User: The target is a copper resistance protein from Helicobacter marmotae, possibly only one domain of it, and the binder is a nanobody. The site looks awkward: exposed methionines and a proline offer grease but few polar handles, glycines offer almost no side chain at all, and charged residues sit at the edge. How can a binder hold a surface like that? These are the starting sequences, with residues numbered sequentially along each chain.
Target: MCMAFSLSYGFEKVITNKDDFEITLSSPKNFTSGHNSFEVSIKKDHALIKAEGLKVSFIMPEMPGMPKMTENAQLEAKDTKFLGQVSLPHGGTWQIRISFMYQGGEQRARSSIDF
Starting nanobody: EVQLVESGGGLVQPGGSLRLSCAASGRTSGIIYQAWFRQAPGQEREFVAGIYVAGGITLYADSVRGRFTNSRDNSKNTLYLQMNSLRAEDTAVYYCAAVALLKPGKNDEKYPQIYWGQGTLVTVSS

In silico complex, binder last:
Amino acid sequence: MCMAFSLSYGFEKVITNKDDFEITLSSPKNFTSGHNSFEVSIKKDHALIKAEGLKVSFIMPEMPGMPKMTENAQLEAKDTKFLGQVSLPHGGTWQIRISFMYQGGEQRARSSIDF
Amino acid sequence: EVQLVESGGGLVQPGGSLRLSCAASGRTSGIIYQAWFRQAPGQEREFVAGIYVAGGITLYADSVRGRFTNSRDNSKNTLYLQMNSLRAEDTAVYYCAAVALLKPGKNDEKYPQIYWGQGTLVTVSS
């Protein structure tokens, strides 16, 4: 009996920054408090590119009664994609800050995740 | 723009209860966090309770933990504060606050904005 392929992702976010880089963040599971895994890929002109110095940070902005929090993801390059790991102490809306270098220029993108 | 209107304040005996409401209107879809603060005469405004819209995680100042319950009806964009076992030291003007992430552009950028209500007076007196 063949195993049927099924949808096995929790989320996929596609972000286009001001320089038309297309950044895709995805995970097979929705995020929870604690440890989370995700994948990043980047396209320019519809082609996957290899970015240098990729950083992904999860930020809870300062709020009344709550100080700002920043959790930096651990990233491992794998071919043209990056595998990321991050531990988040609680749910809420986390801002996502992405930066990388491409051909000597810095690129940035922003997103958010709710859980 | 987000507008916040508190209600439910009043005069109550020690040991009594009150329920405060904070109705949000305007561009409410971006609200990610709401909180209650209070300010007694001659005192600085102090944090009472907070709640994240996503996940519903609540936070309390030590002085109110176990006596106050912060909750939110997300469908009505209304924040509540159930205050039980009230004490004279709870006398204050209670303010609602909201933090919204507003998305002004195409690239999923969002900026936090903080909004405050006008306050509602709670007096705990025998």

Reply: It has to match the grease with nonpolar side chains, stay close to the glycines, and find its few hydrogen bonds where it can. In the starting model, binder CDR1 and CDR2 cover target M60, M63, M66 and H90, while CDR3 reaches target P64, Q95 and R110. All of this is computed: the complexes are predicted structures, and each verdict comes from scoring their interfaces, not from a measurement. Whether any of these designs really binds is unknown.

User: Start with Y33K/Y52R, which puts positive charge in CDR1 and CDR2. Should it be considered a gain-of-binding variant?

Reply: No, it is predicted to lose binding, by a large margin. In the starting design, Y33 packs against target M63, P64 and M66, and its side chain hydrogen-bonds to the backbone of P64. Y52 covers M60, M63, M66, H90 and G92. With K33 and R52 the model finds no reliable placement, so no new contacts can be described. A likely reason is that charged side chains are poor partners for a methionine-rich surface. The starting design remains the running best.

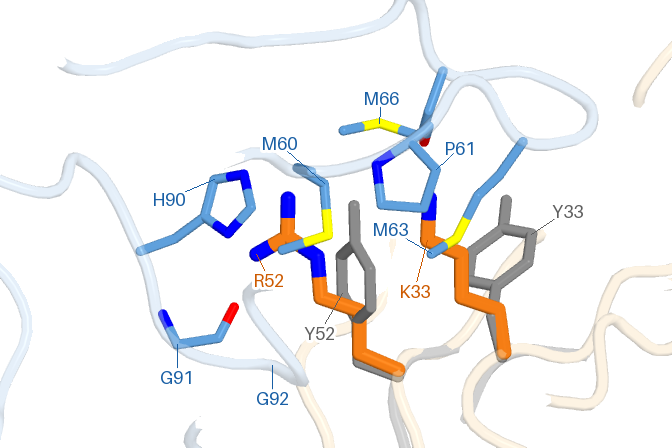
Y33K and Y52R laid onto the earlier design's pose, with the old side chains gray, the new ones orange and target residues including M60, M63, M66 and H90 blue. Throughout, dashed lines are the polar contacts of just the one model drawn; only those that persist from model to model count as bonds in the text.

User: Next, three CDR3 replacements on the starting design: V99A/D108Y/K110M. What's the binding verdict?

Reply: Favorable: much stronger predicted binding. V99 touches target P64, whereas A99 sits against M63. D108 is only marginally near S111 and S112, while Y108 makes real contact with S111. K110 gives up a hydrogen bond from its own backbone to Q95, and M110 stays only loosely near that residue. Elsewhere, binder P112 gains P61 and I57 loses H90. Perhaps the less charged loop suits this surface better, but the three replacements came together and none can take the credit alone. All three are carried forward.

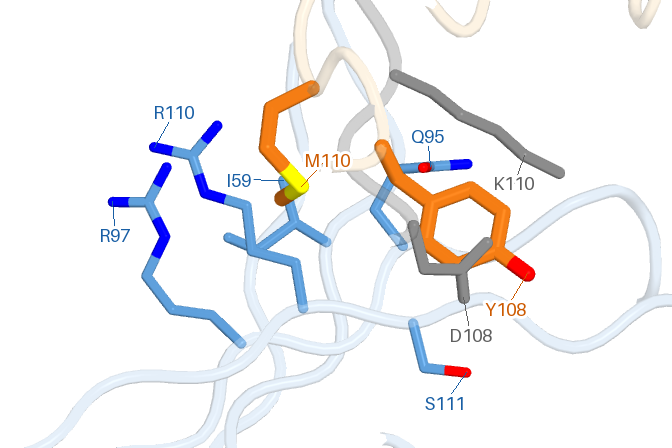
D108Y and K110M in CDR3, with the old binder laid onto the new pose, near target Q95, R97, R110 and S111.

User: On that new running best, Y52L alone swaps a CDR2 aromatic for a smaller aliphatic side chain. Is it a gain or a loss for binding, in your view?

Reply: Seemingly a gain, a plain one in the predictions. L52 keeps target M60, M66 and G92 but gives up Y52's contacts with M63 and H90. Binder P112 now reaches M63. Fewer contacts at position 52 thus come with a better prediction, so counting neighbors doesn't explain it; a compact nonpolar side chain may simply suit the methionines better. As the only replacement, Y52L earns this gain itself, and it joins the running best.

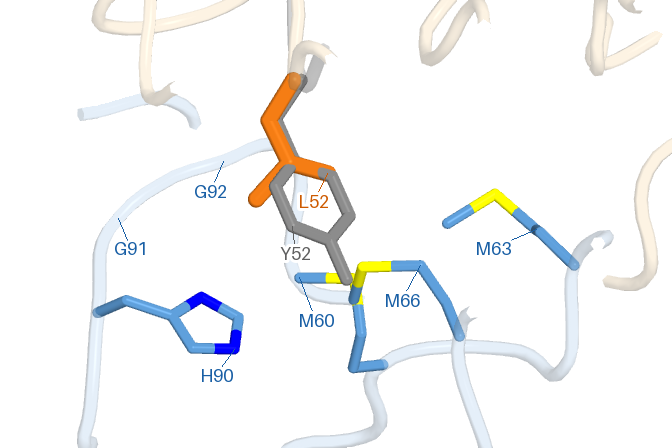
Y52L in CDR2, near target M60, M63, M66, H90 and G92.

User: Now L52I/A54G in CDR2, with Y108I in CDR3. Should this candidate be considered a gain-of-binding variant?

Reply: No, it is predicted to lose binding, to a plain but not drastic degree. I52 keeps M66 and picks up H90, but loses L52's contacts with M60 and G92. A54 packs on G92 and D114; G54 is only loosely near G92 and F115. Y108, which in the running best lies against R110, becomes an isoleucine with no steady target contact. I57 shifts from G91 to H90. Lost nonpolar contact may contribute, though the three effects can't be separated. The running best is unchanged.

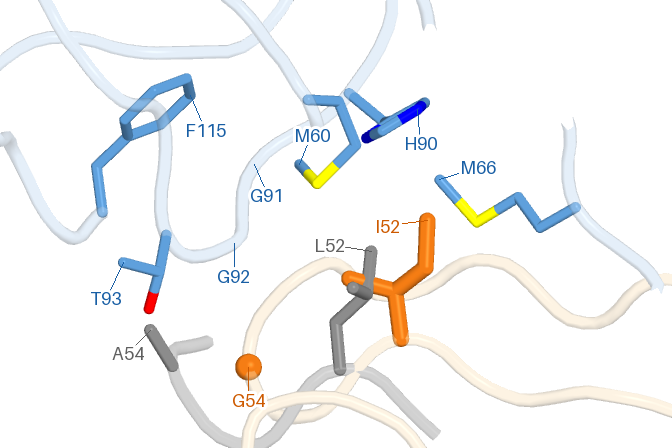
L52I and A54G in CDR2, near target M60, M66, H90, G92 and F115.

User: Y33N/L52V/P112I touches all three CDRs. What's the binding verdict on it?

Reply: Unfavorable: much weaker predicted binding. Before the change, Y33 holds M63, P64 and M66 and hydrogen-bonds through its side chain to the P64 backbone, L52 covers M60, M66 and G92, and P112 touches P61 and M63. Afterwards the model gives no trustworthy pose for any of the three new residues. Asparagine is smaller and more polar than tyrosine, a plausible handicap beside methionine and proline, but the blame can't be assigned to one replacement. None is kept.

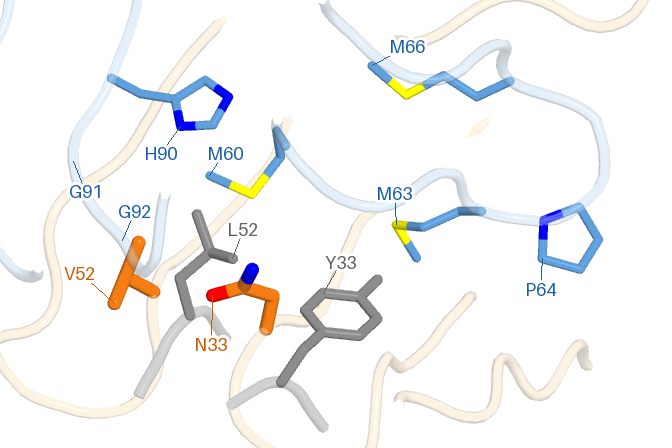
Y33N and L52V, near target M60, M63, P64, M66 and G92.

User: Then Y33T/A54T/G55I, with one replacement in CDR1 and two neighbors in CDR2. Is it a gain or a loss?

Reply: Seemingly a loss, and a large one by prediction. Y33 again gives up its place over M63, P64 and M66. A54 had packed on G92 and D114, and G55 had only grazed F115. The new side chains have no dependable modelled position. Threonine lacks tyrosine's aromatic ring, and both CDR2 replacements add bulk beside the target's glycines; either could hurt, and the candidate doesn't tell them apart. The running best stands.

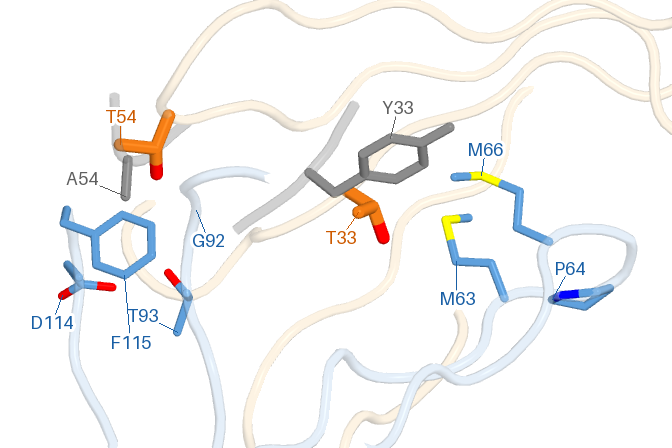
Y33T and A54T, near target M63, P64, M66, G92 and D114.

User: G55T/I57T changes CDR2 again, with Y111F in CDR3. Should it be considered a gain-of-binding variant?

Reply: No, predicted binding falls sharply. T55 does gain contact with G91, but T57 loses the hold I57 had there, and F111 loses Y111's slight touch on R97. Nearby, L52 lets go of M60 and A54 of D114. One inference is that added bulk at position 55 disturbs its neighbors, but the polar threonine at 57 may matter as much. The running best keeps G55, I57 and Y111.

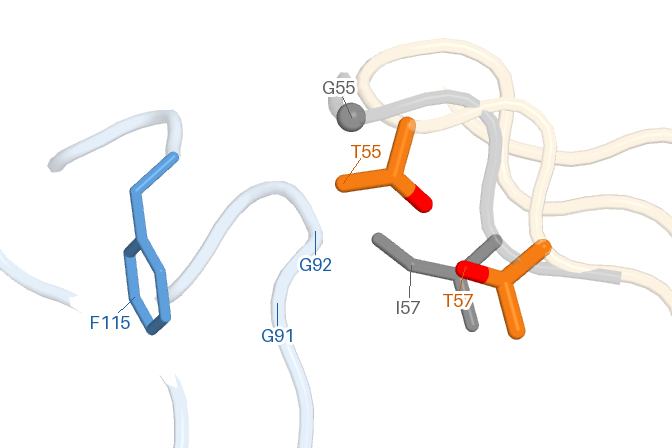
G55T and I57T in CDR2, near target G91, G92 and F115.

User: What's the binding verdict on G55R/L101M, an arginine in CDR2 plus a methionine in CDR3?

Reply: Unfavorable: much weaker predicted binding. R55 packs on F115, where G55 barely reached, yet A54 loses G92. M101 stays loosely near Q95 but no longer near T93, which L101 also approached. The extra F115 contact plainly doesn't rescue the design. A long side chain in place of glycine may cost the loop its close fit, although L101M could share the blame. Neither replacement is carried forward.

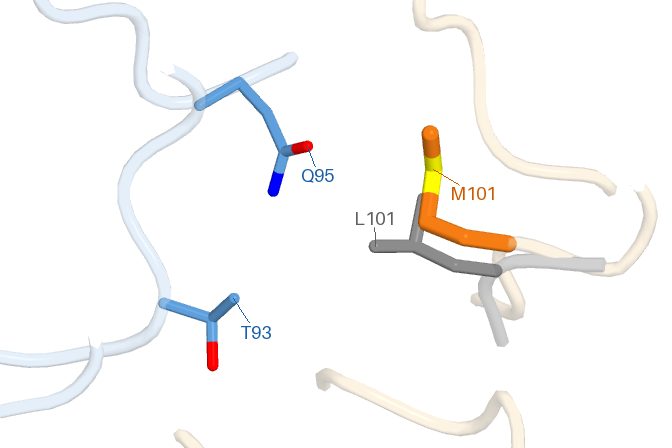
L101M in CDR3, near target T93 and Q95.

User: Y108D/P112V stays within CDR3, and returns position 108 to its starting residue. Gain or loss, in your view?

Reply: Seemingly neither; the predictions call it a wash. D108 leaves R110 and packs on N17. V112 keeps P61 but loses M63. Meanwhile L101 gains Q95 and M110 gains S111. These gains may offset the losses, so the pair shows tolerance without proving that each replacement is neutral by itself. The running best retains Y108 and P112.

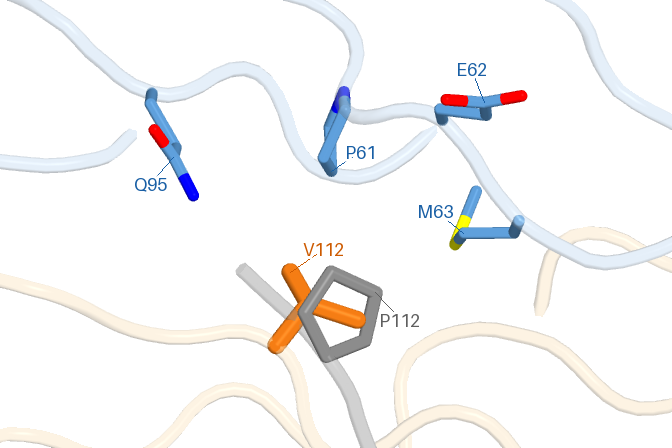
P112V in CDR3, near target P61, M63 and Q95.

User: L52F/L59F brings two aromatic rings into CDR2. Should it be considered a gain-of-binding variant?

Reply: No, it is predicted to lose binding, plainly. That is striking, because contacts increase: F52 touches M60, M63, M66, H90 and G92, and F59 adds H90 to L59's contact with M66. A97 also gains P64, while A54 loses G92. The contacts alone don't explain the result. Perhaps the larger rings fit less comfortably than leucine, as Y52 seemed to. Both leucines stay.

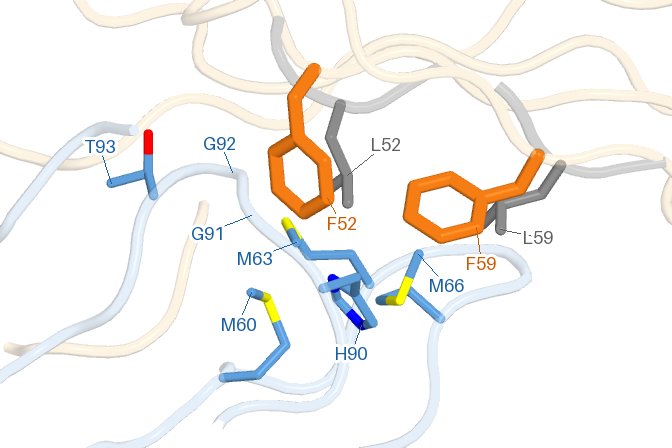
L52F and L59F in CDR2, near target M60, M63, M66, H90 and G92.

User: What's the binding verdict on A35V/L101M/I114N, with one replacement in CDR1 and two in CDR3?

Reply: Unfavorable: much weaker predicted binding. A35 lies only loosely near P64, L101 is similarly loose near T93 and Q95, and I114 packs directly on P64. None of the replacements has a reliable modelled pose. Polar N114 is a poor match for proline, which may explain part of the loss, but V35 and M101 can't be cleared. The running best is untouched.

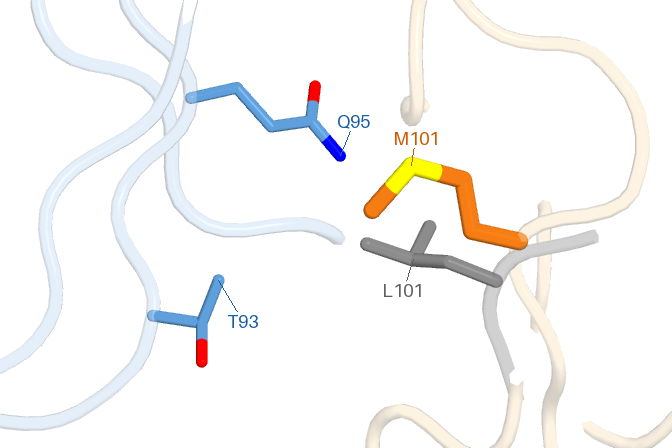
L101M in CDR3, near target T93 and Q95.

User: I32L/A54L keeps both positions nonpolar, one in CDR1 and one in CDR2. Is it a gain or a loss?

Reply: Seemingly a loss, again large in the predictions. L32 keeps M63 but drops I32's contact with T93. L54 holds G92 and D114 and adds F115. Around it, though, L52 loses M60 and G92, and I57 loses G91. The bulk of L54 may push its neighbors out of place, though I32L is not excluded as a cause. The running best keeps I32 and A54.

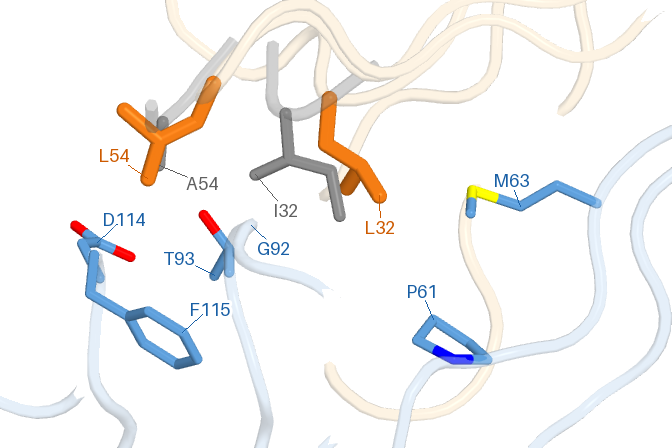
I32L and A54L, near target M63, T93, G92, D114 and F115.

User: I57F/P112V pairs an aromatic in CDR2 with the valine seen earlier in CDR3. Should it be considered a gain-of-binding variant?

Reply: Yes, it gains binding, plainly, in the predictions. F57 packs on H90, where I57 had been on G91. V112 keeps both of P112's contacts, P61 and M63. An aromatic ring is a natural partner for histidine, so F57 is a reasonable suspect, and P112V was part of a neutral pair before. Still, neither replacement was tried alone here. Both enter the running best.

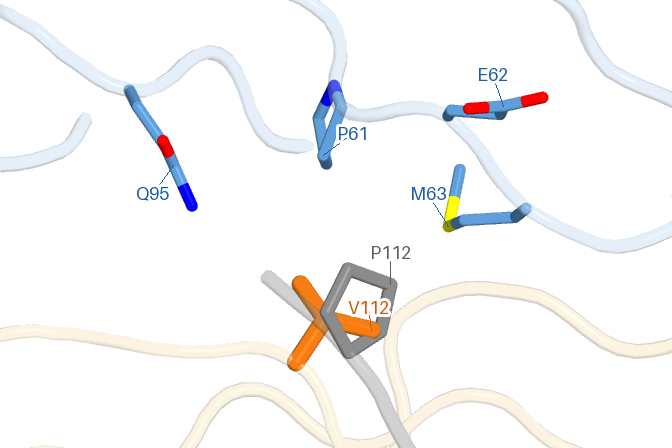
P112V in CDR3, near target P61, M63 and Q95.

User: A35E alone places a negative charge in CDR1. What's the binding verdict?

Reply: Unfavorable: much weaker predicted binding. A35 is small and only skirts P64; E35 has no dependable pose. Here a single replacement carries the whole loss. The likely reason is that a larger, charged side chain is unwelcome in nonpolar surroundings. A35 stays.

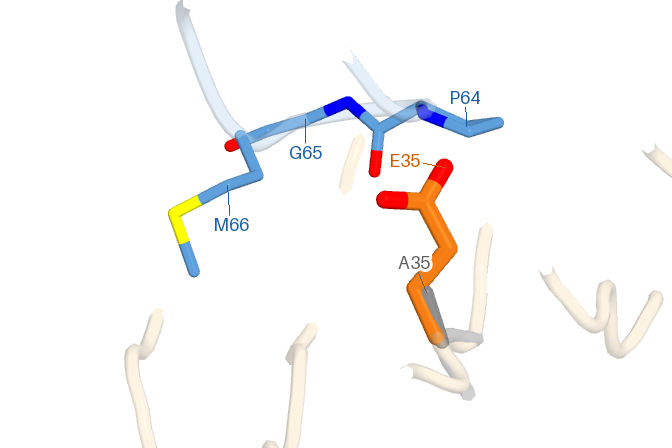
A35E laid onto the earlier design's pose, near target P64, G65 and M66.

User: A54G, also alone, removes just a methyl group from CDR2. Gain or loss, in your view?

Reply: Seemingly a loss, of plain size in the predictions. The hydrogen bond between the backbones of binder residue 54 and target G92 survives, but A54's packing on G92 and D114 disappears. F57 gains M66, which evidently doesn't compensate. The small methyl group therefore seems to earn its place, and the running best keeps A54.

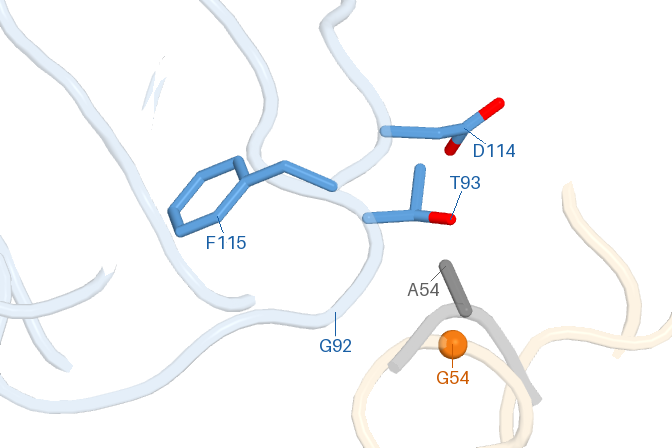
A54G in CDR2, near target G92, D114 and F115.

User: And A35R/L59V/I114P, spread across the three CDRs? Should it be considered a gain-of-binding variant?

Reply: No, it is predicted to lose binding heavily. A35 sits near P64, L59 packs on M66 and I114 on P64; their replacements have no reliable pose. Arginine brings size and charge to position 35, where glutamate alone also fared badly, so it is a likely contributor. The other two can't be judged separately. None is carried forward.

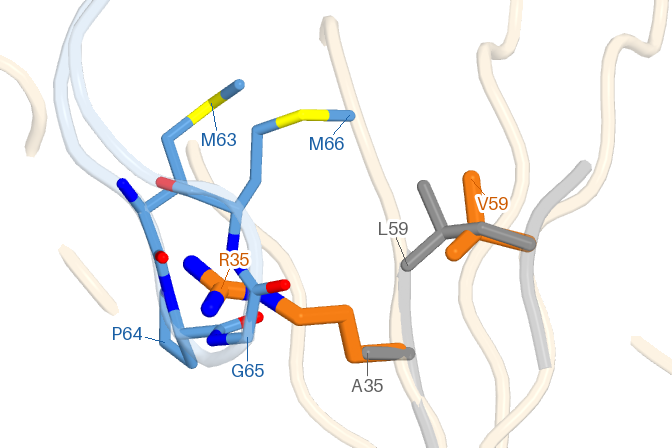
A35R and L59V laid onto the earlier design's pose, near target M63, P64, G65 and M66.

User: Which design stands at the end, and what does it carry?

Reply: The overall best is the running best that took in I57F/P112V. Relative to the start it carries Y52L, I57F, V99A, D108Y, K110M and V112 in place of P112, and its predicted binding is far stronger than the starting design's.
Final nanobody: EVQLVESGGGLVQPGGSLRLSCAASGRTSGIIYQAWFRQAPGQEREFVAGILVAGGFTLYADSVRGRFTNSRDNSKNTLYLQMNSLRAEDTAVYYCAAAALLKPGKNYEMYVQIYWGQGTLVTVSS

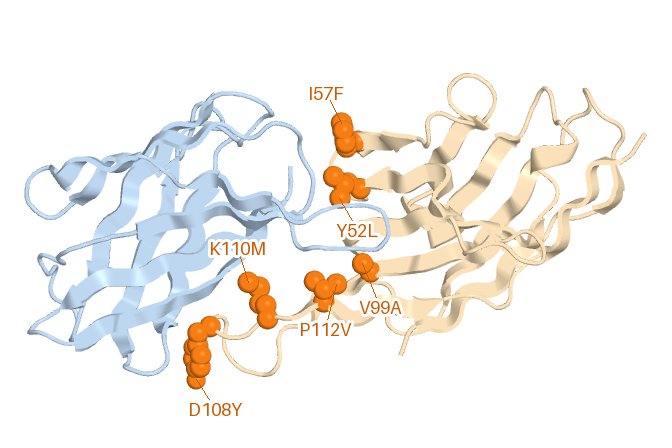
The whole final complex, with the target pale blue, the binder pale orange and the side chains that differ from the start shown as orange spheres.

User: So what does this target want from a binder?

Reply: The predictions favor a mostly nonpolar interface of carefully limited size. In CDR1, keep Y33, which covers M63, P64 and M66 and hydrogen-bonds to the P64 backbone; lysine, asparagine and threonine all appeared in heavily losing candidates, though always in company. Keep position 35 small and uncharged: glutamate failed alone, and valine and arginine failed in combinations. I32, against M63 and T93, is best left alone, on thinner evidence.

In CDR2, leucine at 52 is the best-supported choice over M60 and M66, having beaten tyrosine directly. Leucine at 59 also looks suitable over M66. Alanine at 54 is favored beside G92 and D114: glycine is worse alone, and threonine and leucine sat in losing combinations. Leave G55 as glycine, since every larger residue tried there came with a large loss, never in isolation. Phenylalanine at 57 is promising against H90.

In CDR3, A99, Y108 and M110 helped as a group, with M110 ending up against Q95, R110 and S111. Y108 may be less critical, since aspartate returned there in a neutral pair. Proline or valine serves at 112 beside P61 and M63, and isoleucine at 114 suits P64.

Above all, avoid putting charge into the methionine and proline patch, avoid bulk beside the glycines, and don't assume that more contacts mean a better prediction.